A minibinder against the ribosomal silencing factor RsfS

The binder covers a patch of RsfS, from Chloroflexota, where an exposed face of the beta sheet lies between a loop with aliphatic side chains and a short helical stretch bearing tyrosines. The binder has 65 residues and lays two helices across this surface. All structures and outcomes here are computed rather than measured, so even a plausible effect on binding remains a prediction.

Target sequence: MEGQTLVQVHPTSNEQDDPLALAHRILEIFEEKQAEDLLLLDMRPVTLIADYFLISTTTSARQSRAVIDEVATRIKQEMGTHPLGIHGHPESGWVIMDYGSVVVHVFDPERRAYYDLEGLWADAPVVVRVA

Starting binder: MISEADRPRFEFIMFFMRRFVRYLSPERAEEEFRQVMDHYGGKFEDQSLVDELERLFEERLRRRQ

Folding the sequences together gives this model.
Amino acid sequence: MEGQTLVQVHPTSNEQDDPLALAHRILEIFEEKQAEDLLLLDMRPVTLIADYFLISTTTSARQSRAVIDEVATRIKQEMGTHPLGIHGHPESGWVIMDYGSVVVHVFDPERRAYYDLEGLWADAPVVVRVA
Amino acid sequence: MISEADRPRFEFIMFFMRRFVRYLSPERAEEEFRQVMDHYGGKFEDQSLVDELERLFEERLRRRQ
């Protein structure tokens, strides 16, 4: 057999082997859709449940839905992948887009501060922070 | 019945619970689940939901074996 036995350490599909590229592309889409307080965390040194968390803030349920729909559409078009699941609802102020190795969190401002997800994962290195 | 405030907390802890059980060793899953519950458990209006989440975690972890 050519190469080593591949051990999949992270929750990712074999059709996507560049989680960082996926995370950066989603971050770019967030910027285009005016999402704020963007934070890309490298989860690999602190946990095995994901490679990256991408955390963002939207100011309305309408913006949240638009961002979620745009990410799903453009990532499918450009990279051939879709979320394993989407959890939560724009009206609840916290939505998760689960891409396996990349987990995307979309908060309203109140829920971002209240749930303090970035405090829970404070030991994760910051790859990108855009205010 | 789960309140509007408690429902999102419950659902997102369920999200983490499923990944901890799926991808971590039992020992690591217990450690990371405890961190999540320490962070969010006190925020529940209905504290019986904390007990329920702990029971669900233990059941899922046991079934994986």

Each design is made from, and compared with, the best one so far, called the parent. Replacements always refer to the binder.

1. When F15H is applied, binding should weaken greatly. Phe15, in the binder's first helix, rests on the target's sheet against His87, Ile96, Asp98 and Val103, whereas histidine only grazes His87. The smaller, more polar ring probably cannot cover the hydrophobic patch.

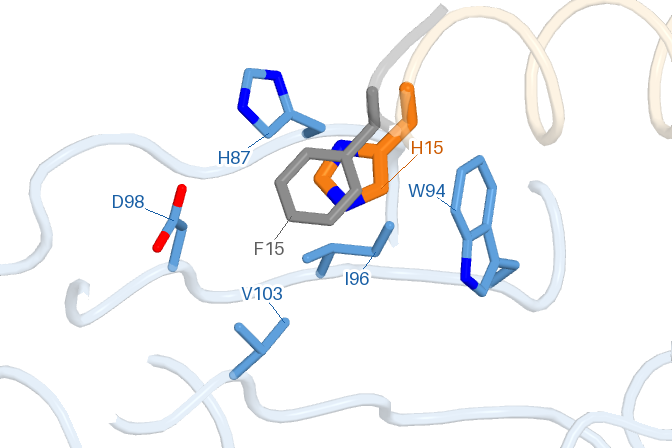
F15H near target His87, Ile96, Asp98 and Val103, with the old side chain gray, the new one orange and target residues blue, as in all close-ups. Dashes in these pictures mark polar contacts in a single prediction; only those that persist from model to model count as bonds in the text.

2. What is modeled here is R19N with E32M, and the pair appears to impair binding severely. In the parent, Arg19 forms a salt bridge with target Asp98 and hydrogen bonds to the backbone of Ile49 and Gly100, while Glu32, in the second helix, hydrogen bonds to target Thr47. The variant cannot be placed reliably, and the loss cannot be divided between the replacements.

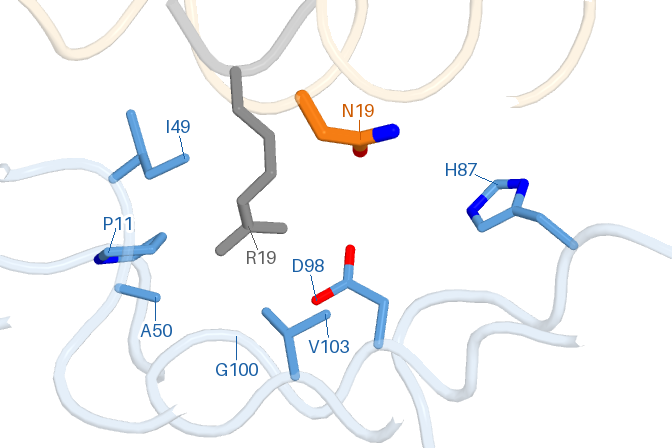
R19N, with the variant laid onto the parent's pose, near target Ile49, Asp98 and Gly100.

3. The predicted grip of the Y23S variant loosens. Tyr23, late in the first helix, only brushes target Leu48, and the serine sits against Ile49 instead. These contacts do not explain the decline.

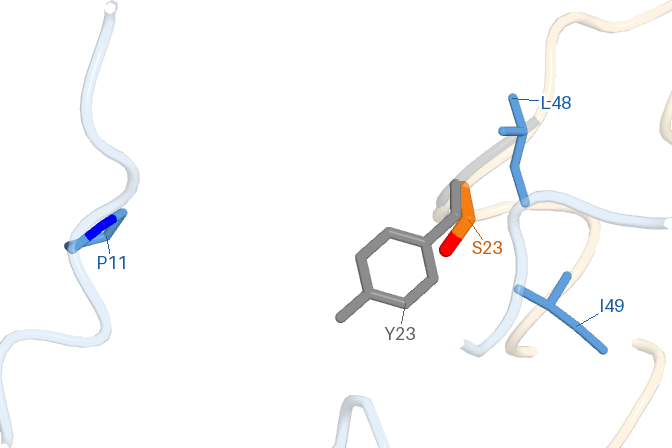
Y23S beside target Leu48 and Ile49.

4. The binder is changed by R19Q, and weaker binding is expected. Glutamine still lies against target Ile49, but loses the salt bridge to Asp98 and the backbone hydrogen bonds. Arginine's reach and charged tip seem to supply what a shorter, neutral side chain cannot.

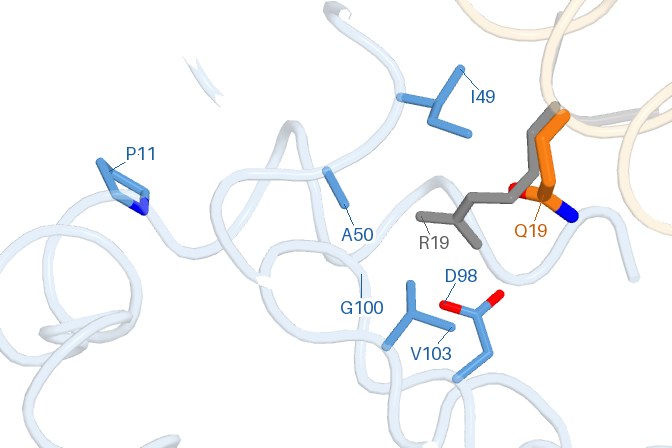
R19Q near target Ile49, Asp98 and Gly100.

5. In predicted binding, F15W puts the design on par with the parent. Tryptophan keeps the contacts with target His87, Ile96 and Val103, giving up the one with Asp98. A large, mostly nonpolar ring apparently suffices, but the extra bulk buys nothing, and Phe15 stays.

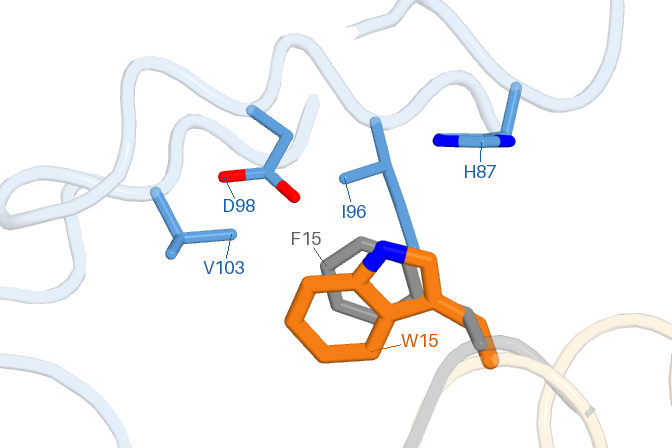
F15W over target His87, Ile96, Asp98 and Val103.

6. When P8F and R19V are applied, binding should weaken sharply. Pro8, early in the first helix, has only a glancing contact with target Tyr115, and the variant finds no dependable binding position. Valine cannot reproduce the polar bonds of Arg19, a likely cause, though Phe8 may contribute.

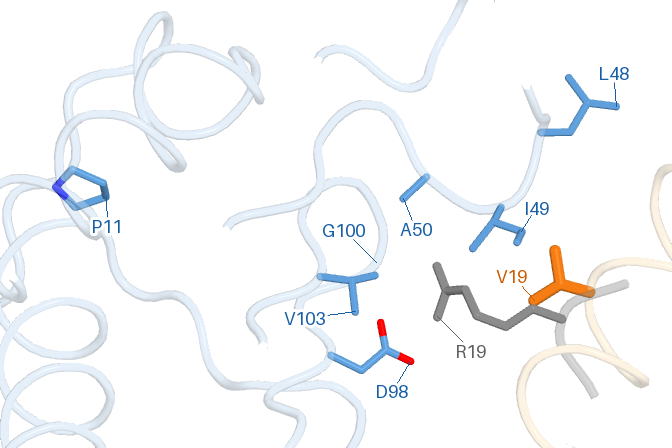
R19V near target Ile49, Asp98 and Gly100.

7. Here F12W is modeled with Y23F, and together they appear to impair binding. Binder Phe12 leans on target Trp94, and tryptophan also reaches Ile96, Phe107, Tyr115 and Leu117. Phe23 meets target Ile49, where the tyrosine skimmed Leu48. Broader contact thus brings no benefit, and which replacement is responsible is unresolved.

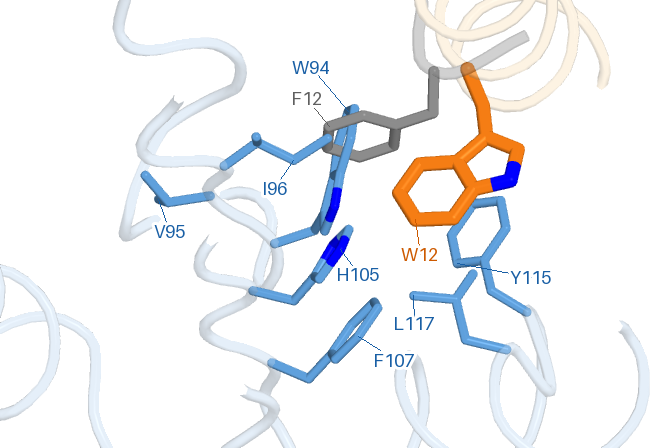
F12W among target Trp94, Ile96, Phe107, Tyr115 and Leu117.

8. The modeled grip of the R9Y variant neither tightens nor loosens appreciably. Like the arginine, Tyr9 in the first helix hydrogen bonds to target Tyr114 and lies against Tyr114 and Tyr115. Positive charge seems dispensable here. The parent is unchanged.

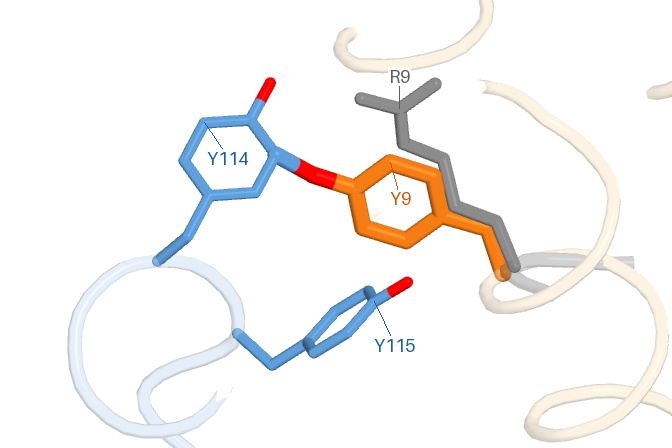
R9Y beside target Tyr114 and Tyr115.

9. The binder is changed by H39N, with essentially no net effect predicted. His39, in the second helix, hydrogen bonds to the backbone of target Asp116 and touches Leu120. Asparagine keeps only the Leu120 contact, but binder Gln35 now meets that leucine too, perhaps compensating. The replacement is not kept.

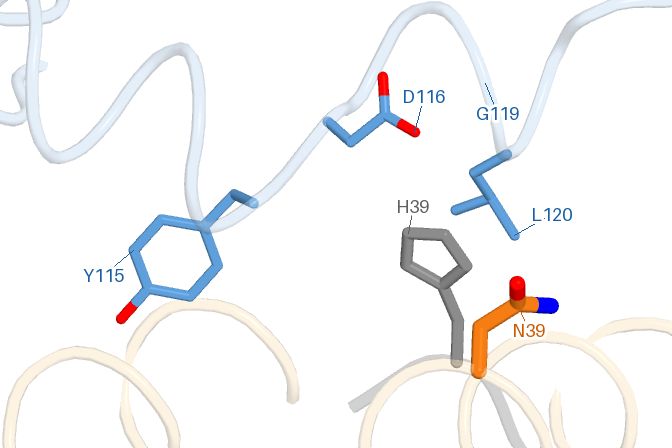
H39N near target Asp116 and Leu120.

10. As a binder, the F15S design is predicted to be far inferior to the parent. The ring that covered target His87, Ile96 and Val103 is gone, and no convincing complex emerges. With histidine and tryptophan, this suggests that position 15 needs a large hydrophobic surface.

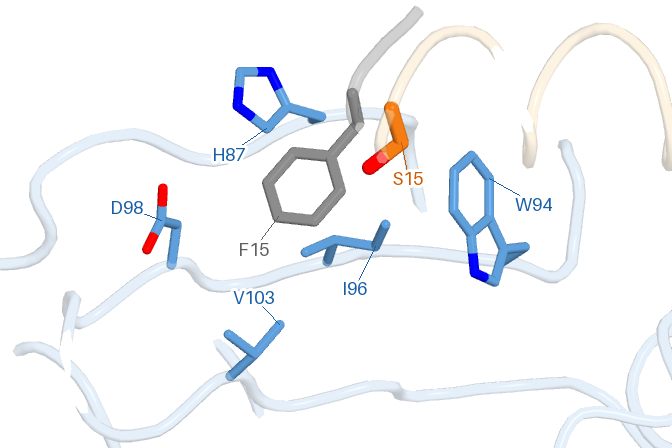
F15S facing target His87, Ile96, Asp98 and Val103.

11. When H39Q is applied, binding should strengthen. Glutamine keeps the hydrogen bond to the target's Asp116 backbone and the contact with Leu120, and adds a bond to the Tyr115 backbone. Its amide, one methylene farther out than asparagine's, probably reaches these main-chain groups more easily. This design becomes the parent.

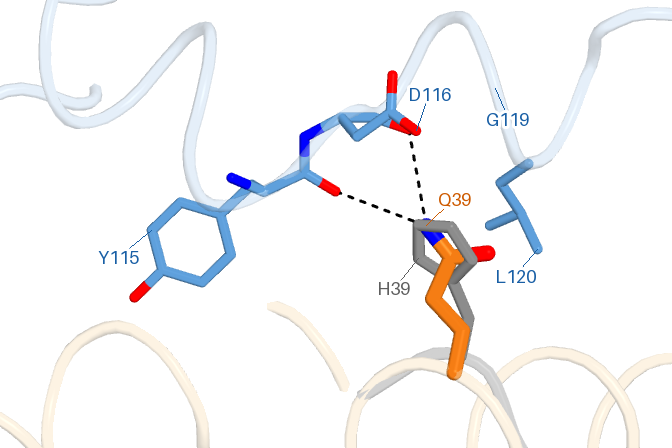
H39Q near target Tyr115, Asp116 and Leu120.

12. The next model combines F12V and L24V, which appear to impair binding heavily. Val12 keeps target Trp94 and trades Leu117 for Ile96. Val24, in the loop between the binder's helices, holds target Leu48 but loses Ile49. Binder Tyr23 also leaves Ile49 and Tyr40 leaves Leu120, while Arg9 and Lys43 gain interactions with target Tyr115. Thinner cover of Ile49 may be the cause, but neither replacement is isolated.

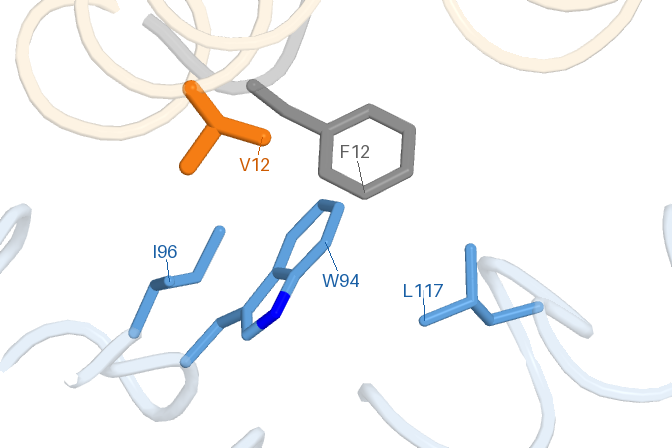
F12V near target Trp94, Ile96 and Leu117.

13. The predicted grip of the P8L variant tightens greatly. Proline only skirts target Ser92, Trp94 and Tyr115, whereas leucine settles against Ser92. Binder Glu4 gains a hydrogen bond to target His89, and Glu11 meets His87. Binder Arg9 shifts from target Tyr114 to hydrogen bond with Tyr115, and Phe16 leaves Ile49. Leucine offers a longer nonpolar side chain and the backbone NH that proline lacks, which may seat the start of the helix better. This is the new parent.

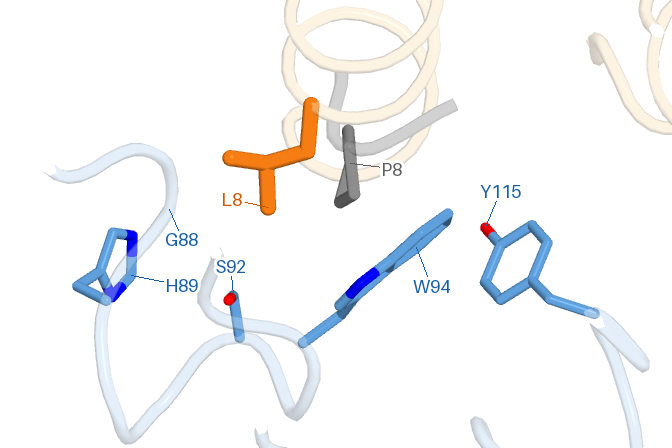
P8L near target His89, Ser92, Trp94 and Tyr115.

14. The binder is changed by R9P and F12V, and enhanced binding is expected. Pro9 stays against target Tyr115 without arginine's hydrogen bond. Val12 keeps target Trp94 and Ile96, dropping the contacts Phe12 makes in this parent with His87 and Gly88. Binder Leu8 now reaches Trp94, and Phe16 moves from Trp94 back to Ile49, though Glu4 loses its bond to His89. Smaller side chains may let the helix settle differently, but the credit belongs to the pair. Both are carried forward, so Val12, also present in design 12, is tolerable in this setting.

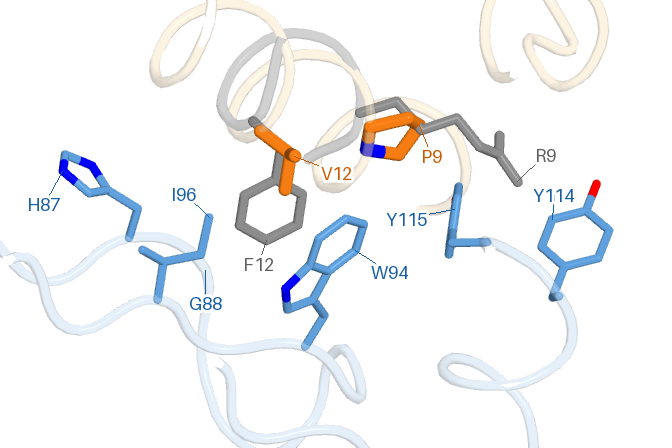
F12V and R9P near target Trp94, Ile96, Tyr114 and Tyr115.

15. L8Q with Y40V presumably makes binding far inferior to the parent's. Gln8 keeps target Ser92 but loses Trp94. Tyr40, in the second helix, touches Trp94 and Tyr115 and hydrogen bonds to the Tyr115 backbone, while valine retains only the side-chain contact with Tyr115. Binder Glu11 also leaves target His87. Both replacements uncover Trp94, a plausible shared cause.

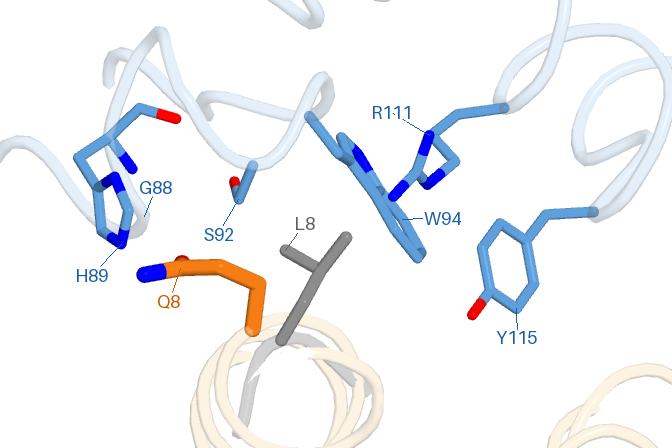
L8Q near target Ser92 and Trp94.

16. When L24K is applied, binding should weaken. Binder Leu24 covers target Leu48 and Ile49, whereas lysine makes no lasting contact. Binder Tyr23 gains hydrogen bonds to Thr47 and the Ile49 backbone and touches Leu48, but Phe16 loses target Phe53 and Leu117. A charged side chain seems a poor match for this greasy loop.

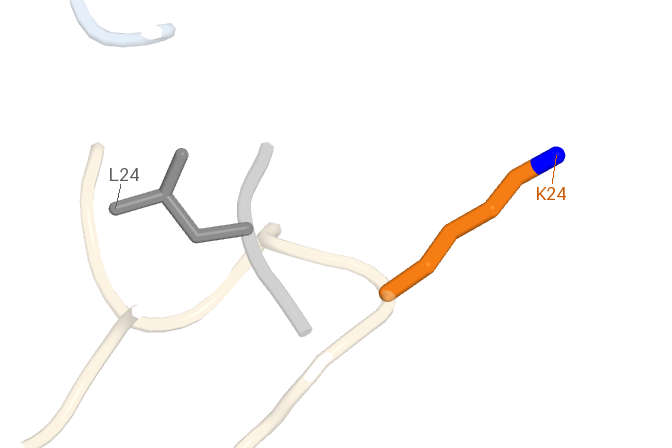
L24K, with the old binder laid onto the new pose and no target residue close enough to be drawn.

17. What is modeled in this case is R18L, and it appears to leave binding about the same. Arg18, in the first helix, only brushes target His87, and leucine has no consistent partner. The position seems peripheral, and the parent is retained.

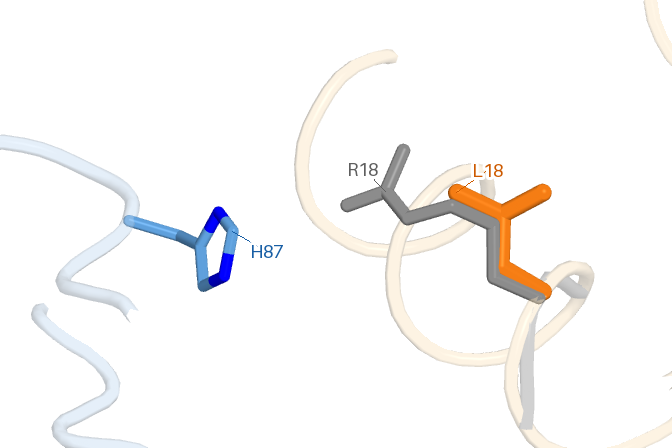
R18L near target His87.

18. The predicted grip of the E32L variant loosens greatly. Leucine cannot make the hydrogen bond from Glu32 to target Thr47 and finds no stable contact in its place. Binder Glu11, on the other helix, also loses target His87 and its bond to the Gly88 backbone. Glu32 may therefore help position the whole binder.

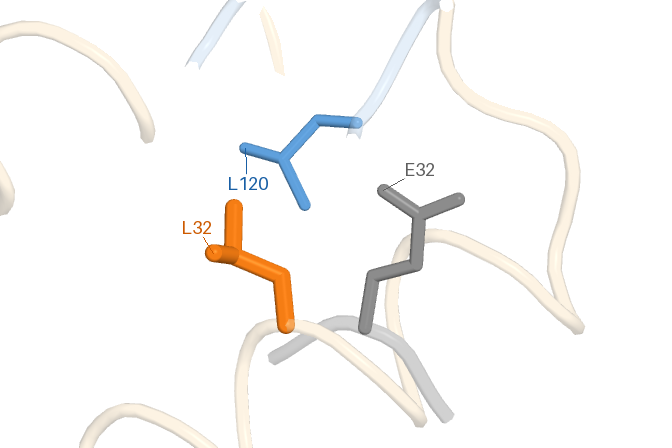
E32L, with the old binder laid onto the new pose and target Leu120 drawn.

The best design overall is design 14, carrying P8L, R9P, F12V and H39Q. It is predicted to bind far better than the starting binder, with a confidently modeled interface.

Final binder: MISEADRLPFEVIMFFMRRFVRYLSPERAEEEFRQVMDQYGGKFEDQSLVDELERLFEERLRRRQ

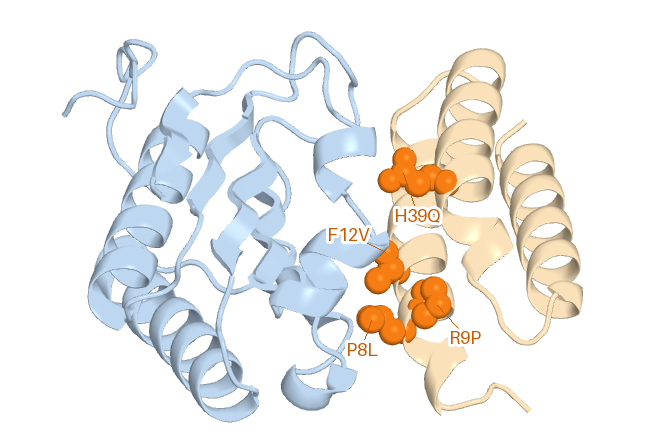
The whole final complex, with the target pale blue, the binder pale orange and side chains that differ from the start as orange spheres.

Against this target, the predictions favor a hydrophobic center held by well-placed polar bonds. Binder position 15 wants a large aromatic, phenylalanine or tryptophan, over target His87, Ile96 and Val103. Position 24 wants leucine against target Leu48 and Ile49, with Phe16, Phe20 and Tyr23 also covering Ile49, although positions 16 and 20 are untested. Around target Trp94 and Tyr115, the favored arrangement is Leu8, the compact pair Pro9 and Val12, and Tyr40, of which only Leu8 is tested alone. The preferred polar anchors are Arg19 to target Asp98 and nearby backbone, Glu32 to Thr47, and Gln39 to the backbone of Tyr115 and Asp116. The predictions argue against small or polar residues at 15, serine at 23, lysine at 24, and giving up Arg19 or Glu32, while added hydrophobicity at peripheral position 18 gains nothing.